The target was adenylate cyclase 1 from Candidatus Accumulibacter.

Target sequence: MSRDPERYDMRGRNAELTVLFADIRGFTTIAEQMPAAELAAMMNDYLSAMTDVIRLHRGTLDKYVGDAIVAFWGAPVADPLHARHAVAAALAMQAALPALNQRLAVRGWPPLRIGIGINSGIMVVGDMGSRHRRAYTVLGDAVNLAARLQGLSTHYDAGVIVGEATRQELGDWAGTGRLAMPRT

Starting minibinder sequence: MKKYTEEEKKEFKKRFKKGIKLLEKLVKINPEYEEELEELKKGKYIDGELAPNESIDGYILFFFRYDENGRLIGFRMIQISKEFYEKIK

The two are predicted to dock like this:
């Protein structure tokens, strides 16, 4: 783990949130085929398109990790529908790819596919870090599960995988038929 | 790196050094980047690029690693807010 919760100033609070990880499928293969400057430009376009969708759906961008996007719902402003908004954002991110890929094709760049993992649970959220260095972010086991679910997206042949806690938060909304869940 | 000229490799190194210096300044005001800086220095990253990004109102700083044949085998992105960039540029 690159972070150690015991090293953080715990000015954060416990909150029920939903977290999302998104990552490009087959990124290494794509990256090997492109000059670095073009890869940077393509990634910049991709990240902008995805971040705009996240924000349109009331999400908070946490950070980029490698080629992964991390975002959460339900803070800093409380959101009783944090799970629904996160899943709607994920579906909208997938729906935005065809238009992005058409623009990439004009530049001679390969199409992108992504996998998305979503999980909900009690997390620590807020400005955290040493007393001199703080960042607004989320920590907890539920965050780590979302990252693992994102990694399983190819295995389930699904663009969006949600955790059991997220499914429970969605209730009847989860019956849309476009989501995948690992079995418990 | 077989597919790159000596002039291109020299430019890679120049961009990498500029990117590392920028990240060193950023770490002084945001500890989130400290581990990233250490991993970049330990890795065999040799190129960089800074690109503006309007969606985040800031910049994305890229770092690249190549194998001996010039294939890209490593890639890192660091987002930098406009506010932080103005403090450290």
């Amino acid at each position: 783990m690159s972070r150690d919760p015991e090293r953080y100033d715990m000015r954060g609070r416990n909150a029920e949130l939903t977290v999302l990880f998104a990552d490009i499928r087959g990124f290494t293969t794509i990256a090997e085929q492109m000059p670095a400057a073009e890869l940077a430009a393509m990634m910049n376009d991709y990240l902008s398109a995805m971040t705009d969708v996240i924000r349109l759906h009331r999400g908070t961008l946490d950070k980029y990790v490698g080629d992964a996007i991390v975002a959460f719902w339900g803070a800093p402003v409380a959101d009783p529908l944090h799970a629904r908004h996160a899943v709607a954002a994920a579906l909208a991110m997938q729906a935005a790819l065809p238009a992005l890929n058409q623009r990439l094709a004009v530049r001679g760049w390969p199409p992108l596919r992504i996998g998305i993992g979503i999980n909900s649970g009690i997390m620590v959220v807020g400005d955290m870090g040493s007393r001199h260095r703080r960042a607004y972010t989320v920590l907890g086991d539920a965050v780590n599960l979302a990252a693992r679910l994102q990694g399983l997206s190819t295995h389930y042949d699904a663009g969006v995988i949600v955790g059991e806690a997220t499914r429970q938060e969605l209730g009847d909304w989860a019956g849309t038929g476009r989501l995948a869940m690992p079995r418990t | 790196m077989k597919k790159y000229t000596e002039e291109e490799k020299k430019e890679f190194k120049k961009r990498f050094k500029k990117g590392i210096k920028l990240l060193e300044k950023l770490v002084k005001i945001n500890p989130e980047y400290e581990e990233e800086l250490e991993e970049l220095k330990k890795g065999k990253y040799i190129d960089g690029e800074l690109a503006p990004n309007e969606s985040i109102d800031g910049y994305i700083l890229f770092f690249f690693r190549y194998d001996e044949n010039g294939r890209l085998i490593g890639f890192r992105m660091i987002q930098i807010s406009k506010e932080f960039y103005e403090k450290i540029k």

All structures and binding effects described here were predicted by computation, and none was measured.

The first candidate swapped binder tyrosine 4 to phenylalanine, at a loop position that had no steady contact with the target. The swap was predicted to stabilize the complex relative to the starting design, and this candidate became the reference, the best design so far and the basis for further swaps. Phe4 also stayed off the target, although binder Asn30 now packed against target Arg133 and binder Glu32 formed a salt bridge with it. Any benefit of removing the hydroxyl was probably indirect.

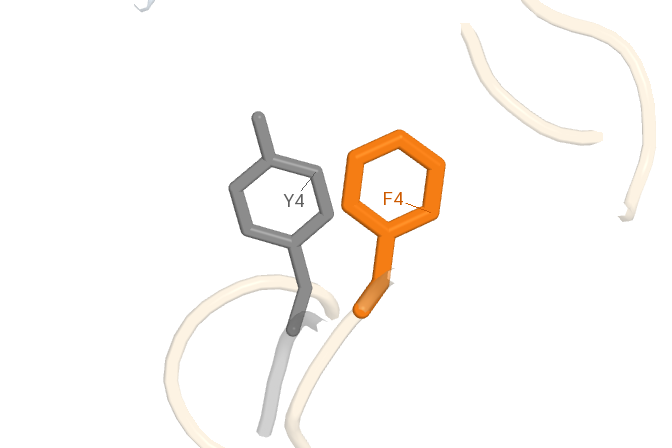
Binder tyrosine 4 (gray) to phenylalanine (orange), with no target residue (blue in other close-ups) near enough to draw. Each close-up shows one of several predicted models, with close polar atoms joined by dashes; only those that persist from model to model count as bonds in the text.

The second candidate changed binder alanine 51 to leucine and leucine 72 to isoleucine. In the first strand, Ala51 had rested against target Asn44, while the loop backbone at Leu72 had hydrogen-bonded to target Glu32. The pair was expected to help and was carried forward. Leu51 reached target Ala40 as well as Asn44, and Ile72 lay against target Ala31 and Ala36. Better coverage of these small helical side chains plausibly buried more nonpolar surface, but neither swap was tested alone, and contacts around target Arg133 also rearranged.

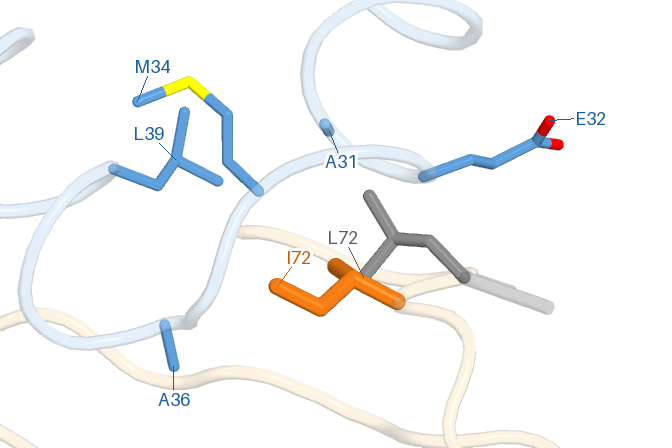
Binder leucine 72 to isoleucine, with target Ala31, Glu32, Ala36 and Leu39.

Binder serine 55 to tyrosine was then combined with methionine 77 to isoleucine. From its loop, Ser55 had touched target Thr51 and hydrogen-bonded to the Ser48 backbone, to Asp52 and, through its own backbone, to Arg55. Met77, in the third strand, had contacted target Met43, Leu47, Tyr64 and Asp67. The swaps were predicted to destabilize the complex severely and were dropped. The binder could not be placed reliably. Tyrosine may have crowded a tight polar site, or branched isoleucine may have lacked methionine's reach.

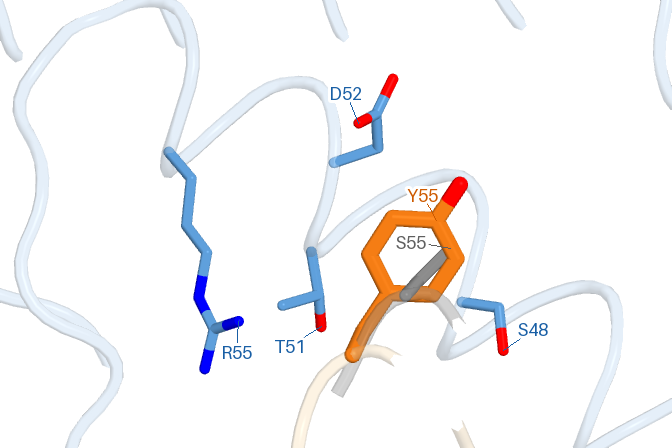
Binder serine 55 to tyrosine, with target Ser48, Thr51, Asp52 and Arg55.

The fourth candidate altered the binder's second helix, taking tyrosine 33 to lysine and glutamate 35 to aspartate. Neither original residue had touched the target consistently. A more stable complex was predicted, making this the new reference. The replacements formed no lasting contacts either, but binder Arg71 gained packing with target Glu32, and binder Ile72 with target Leu39, while some other contacts lapsed. The contacts offered no direct explanation for the gain.

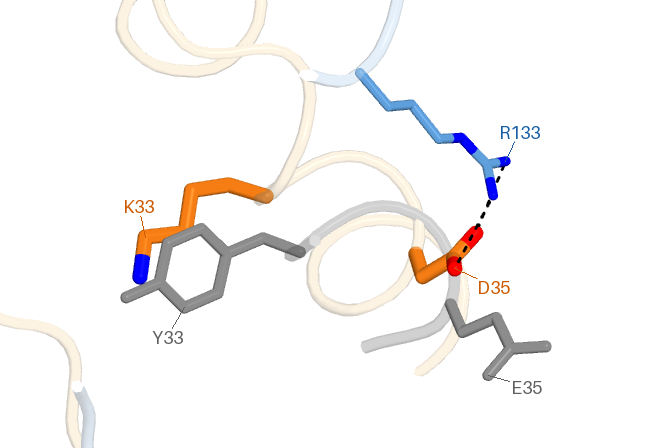
Binder tyrosine 33 to lysine and glutamate 35 to aspartate, with target Arg133.

In the same binder helix, the next candidate changed proline 31 to leucine and aspartate 35 to glutamine. Pro31 had grazed target Arg133, and Asp35 had no regular partner on the target. These swaps were expected to hurt, so the reference stood. Leu31 only brushed target Arg133 and Arg134, and Gln35 remained uninvolved. Proline often suits the start of a helix, so the cost may have arisen within the binder's fold.

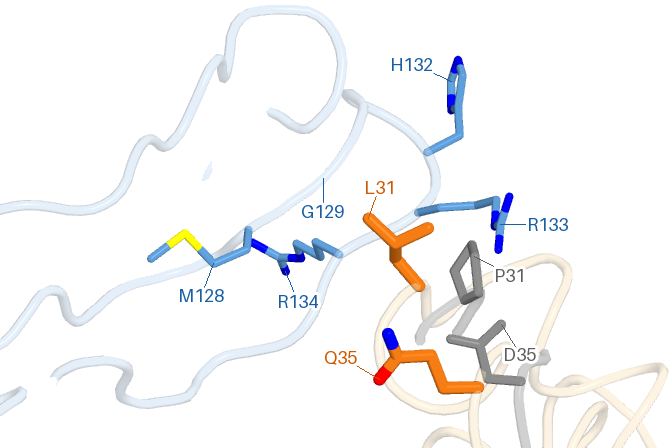
Binder proline 31 to leucine and aspartate 35 to glutamine, with target His132, Arg133 and Arg134.

The sixth candidate made two binder loop swaps, asparagine 30 to glutamate and arginine 71 to asparagine. Asn30 had no persistent target contact in the reference, whereas Arg71 had leaned on target Glu32. Predicted to destabilize the complex, the pair was set aside. Glu30 found no partner, Asn71 scarcely reached target Glu32, and binder Ile72 and Phe75 both lost target Leu39. A long, positive side chain beside the target's glutamate may have helped seat this loop.

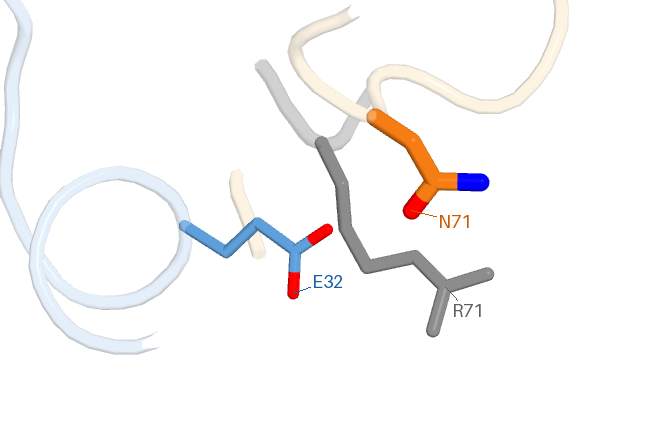
Binder arginine 71 to asparagine beside target Glu32, with the old binder laid onto the new pose.

Next came binder asparagine 53 to tyrosine with phenylalanine 62 to threonine. Asn53, in the first strand, had hydrogen-bonded to target Ser48 and to both the side chain and backbone of target Asn44. Phe62, in the second strand, had covered target Ala40 and Met43. This combination was expected to hurt greatly and was not kept. No dependable bound arrangement emerged. Losing either the compact amide's hydrogen bonds or the ring's nonpolar surface could have been responsible.

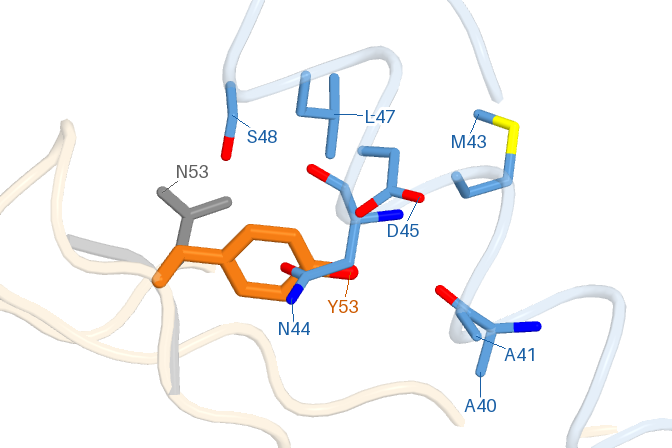
Binder asparagine 53 to tyrosine, laid onto the earlier pose, with target Asn44, Leu47 and Ser48.

The eighth candidate took binder aspartate 35 to asparagine and phenylalanine 64 to valine. Asp35 had made no steady target contact, while Phe64, in the second strand, had packed against target Ala36. The prediction was a less stable complex, and the reference was retained. Asn35 stayed clear of the target, Val64 only skimmed target Ala36 and Leu39, and binder Ile72 lost its packing with both. Valine was perhaps too short to fill this edge, despite new contacts elsewhere.

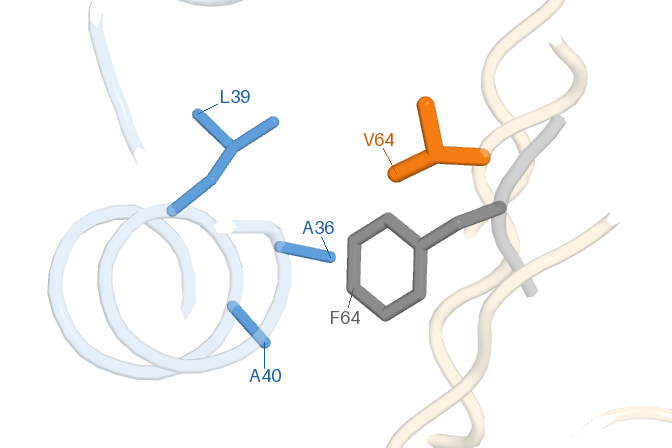
Binder phenylalanine 64 to valine, with target Ala36, Leu39 and Ala40.

Another candidate changed binder phenylalanine 64 to isoleucine and phenylalanine 75 to leucine. The former had touched target Ala36, and the latter, in the third strand, had sat against target Phe27, Leu39 and Met43. Strong destabilization was predicted, and neither swap was adopted. Ile64 met target Leu39 instead of Ala36, while Leu75 kept target Phe27 and Met43 but exchanged Leu39 for Asp67. Both replacements were hydrophobic, suggesting that the size and flat shape of one or both rings mattered.

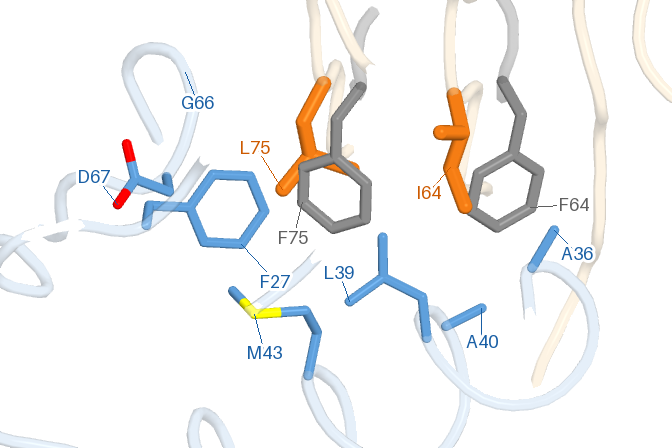
Binder phenylalanine 75 to leucine and phenylalanine 64 to isoleucine, with target Phe27, Ala36, Leu39, Met43 and Asp67.

The tenth candidate paired binder proline 31 to glutamine with arginine 71 to tyrosine. Pro31 had lightly touched target Arg133, and Arg71 had lain along target Glu32. The swaps were expected to hurt substantially and were discarded. Gln31 grazed target His132, and Tyr71 preserved the packing with target Glu32. These modest changes did not explain so large an effect, though losing proline's rigidity or arginine's charge might have contributed.

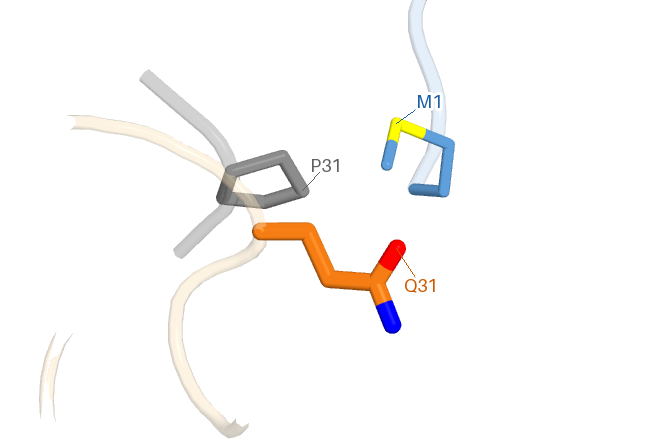
Binder proline 31 to glutamine, with target Met1 and the old binder laid onto the new pose.

Binder phenylalanine 62 to arginine was tried alone, replacing the ring that had rested on target Ala40 and Met43. It was predicted to destabilize the complex sharply, leaving the reference unchanged. The candidate had no trustworthy placement on the target. This swap isolated position 62 as important, probably because burying a charge against alanine and methionine carries a desolvation cost that neither can repay.

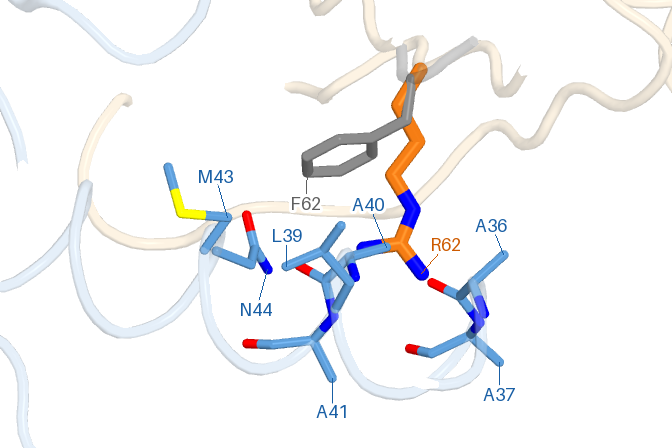
Binder phenylalanine 62 to arginine, laid onto the earlier pose, with target Leu39, Ala40, Met43 and Asn44.

The twelfth candidate changed only binder asparagine 53 to histidine. Asn53 had linked target Asn44, including its backbone, and Ser48 through hydrogen bonds. The swap was expected to hurt badly and was rejected. His53 hydrogen-bonded to target Asn44, Ser48 and Tyr64 and packed more widely, including on Leu47. However, the bond to the Asn44 backbone disappeared, and binder Ile60 lost target Leu47. The larger ring apparently disturbed a close fit, which its added contacts could not offset.

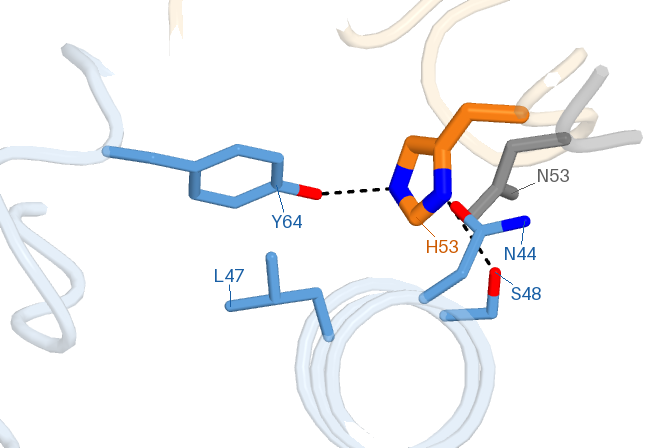
Binder asparagine 53 to histidine, with target Asn44, Leu47, Ser48 and Tyr64.

Binder glutamate 32 to tryptophan was then joined with isoleucine 72 to leucine. The glutamate, in the second helix, had just reached target Arg133, and Ile72 had packed against target Ala31, Ala36 and Leu39. The complex was predicted to lose stability, so the reference held. Trp32 lay against target Arg133 and Ala135, but Leu72 made only glancing contacts and binder Phe75 lost target Leu39. Looser packing there may have outweighed whatever the tryptophan added.

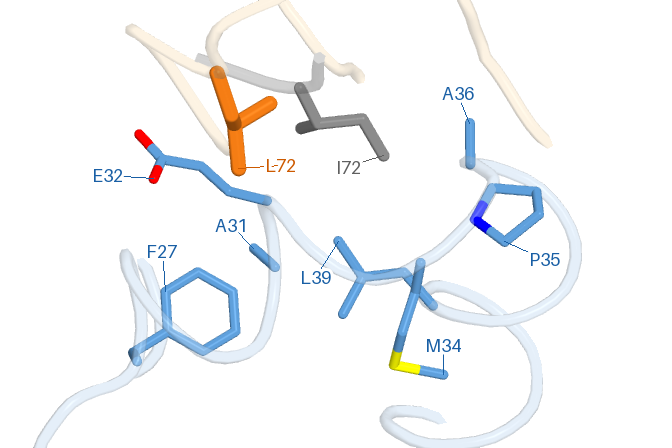
Binder isoleucine 72 to leucine, with target Phe27, Ala31, Glu32, Ala36 and Leu39.

The fourteenth candidate combined binder glutamate 32 to lysine with isoleucine 72 to leucine, again replacing the light touch on target Arg133 and the packing on target Ala31, Ala36 and Leu39. A large destabilization was predicted, and the pair was dropped. Lys32 contacted target Tyr8, Leu72 kept only target Ala31, and binder Phe75 again lost target Leu39. With Leu72 common to both candidates, lysine appeared less suitable than tryptophan, possibly through repulsion from target Arg133.

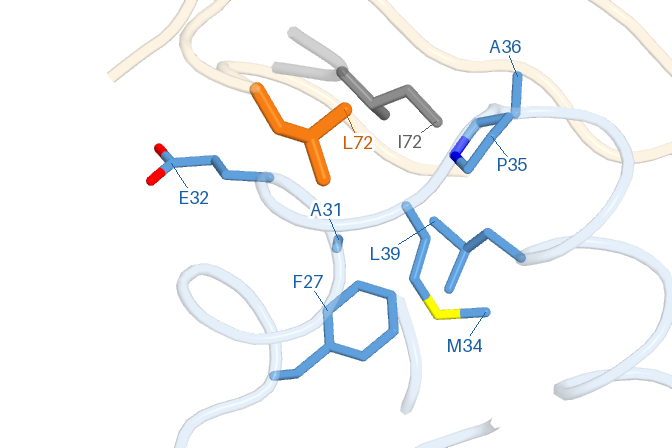
Binder isoleucine 72 to leucine, shown among target Ala31, Met34, Pro35, Ala36 and Leu39.

A further candidate took binder serine 55 to tryptophan and phenylalanine 64 to valine. Ser55 had hydrogen-bonded to target Ser48, Asp52 and Arg55, and Phe64 had covered target Ala36. Expected to hurt severely, the swaps were not carried forward. The binder's position was too uncertain to assign contacts. As with tyrosine earlier, a bulky ring probably did not fit at position 55, although a second swap confounded both cases.

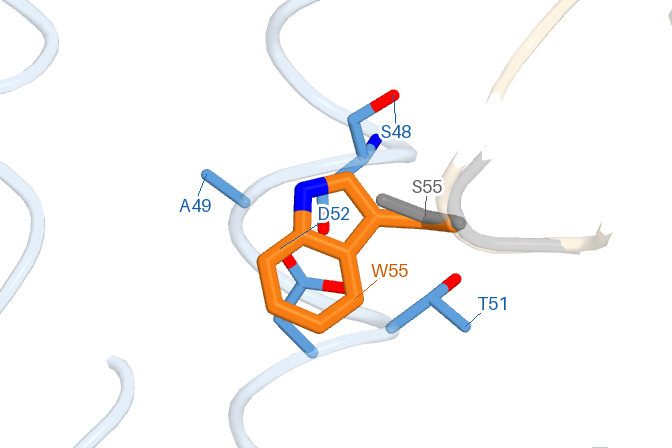
Binder serine 55 to tryptophan, laid onto the earlier pose, with target Ser48, Ala49, Thr51 and Asp52.

The sixteenth candidate changed binder asparagine 30 to proline and glutamate 34 to methionine. Loop residue Asn30 had lacked a steady target partner, and Glu34, in the second helix, had brushed target Arg133. The pair was predicted to destabilize the complex greatly and was not retained. Contacts at both positions were unchanged, but binder Ile72 lost target Ala36 and Leu39. The cause was unclear, with backbone strain from proline and lost negative charge near target Arg133 both possible.

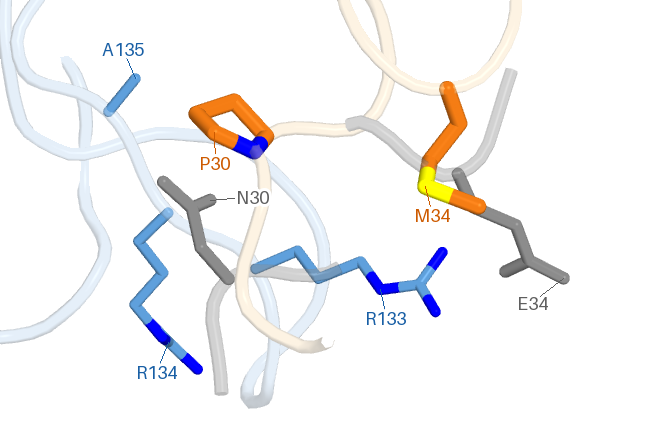
Binder asparagine 30 to proline and glutamate 34 to methionine, with target Arg133, Arg134 and Ala135 and the old binder laid onto the new pose.

The best design overall was the fourth candidate, carrying tyrosine 4 to phenylalanine, tyrosine 33 to lysine, glutamate 35 to aspartate, alanine 51 to leucine and leucine 72 to isoleucine. Together these were predicted to stabilize the complex greatly relative to the start, with a confidently modelled interface.

Final minibinder sequence: MKKFTEEEKKEFKKRFKKGIKLLEKLVKINPEKEDELEELKKGKYIDGELLPNESIDGYILFFFRYDENGRIIGFRMIQISKEFYEKIK

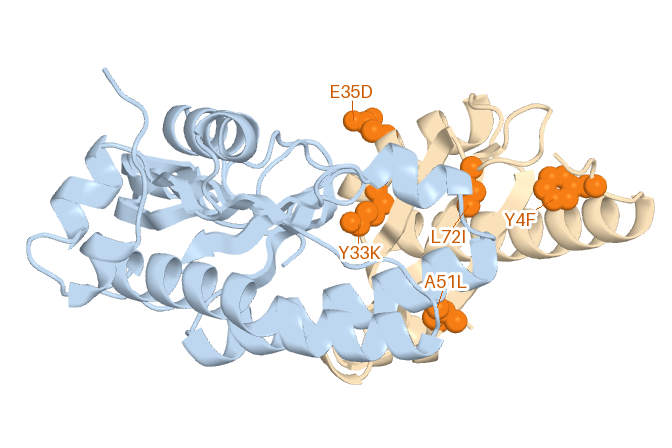
The final complex, with the target pale blue, the binder pale orange and side chains that differ from the start as orange spheres.

The predictions favored a binder that laid hydrophobic side chains across the target's helical face, from Phe27 to Leu47, and onto nearby Tyr64. On the binder, this meant aromatic rings at 62, 64 and 75, leucine at 51, isoleucine at 60 and 72, and a long, flexible methionine at 77. Beside this patch they favored compact hydrogen-bonding residues, with binder Asn53 facing target Asn44 and Ser48, and binder Ser55 facing target Ser48, Asp52 and Arg55. Single swaps argued most clearly against arginine at binder position 62 and histidine at 53. Paired swaps argued more tentatively against bulk at 55, smaller side chains at 64 and 75, leucine at 72, and removal of binder Arg71 from beside target Glu32. The predictions also favored keeping binder Asn30, Pro31, Glu32 and Glu34, despite their sparse contacts, and preserving the close fit of the interface over simply adding contacts.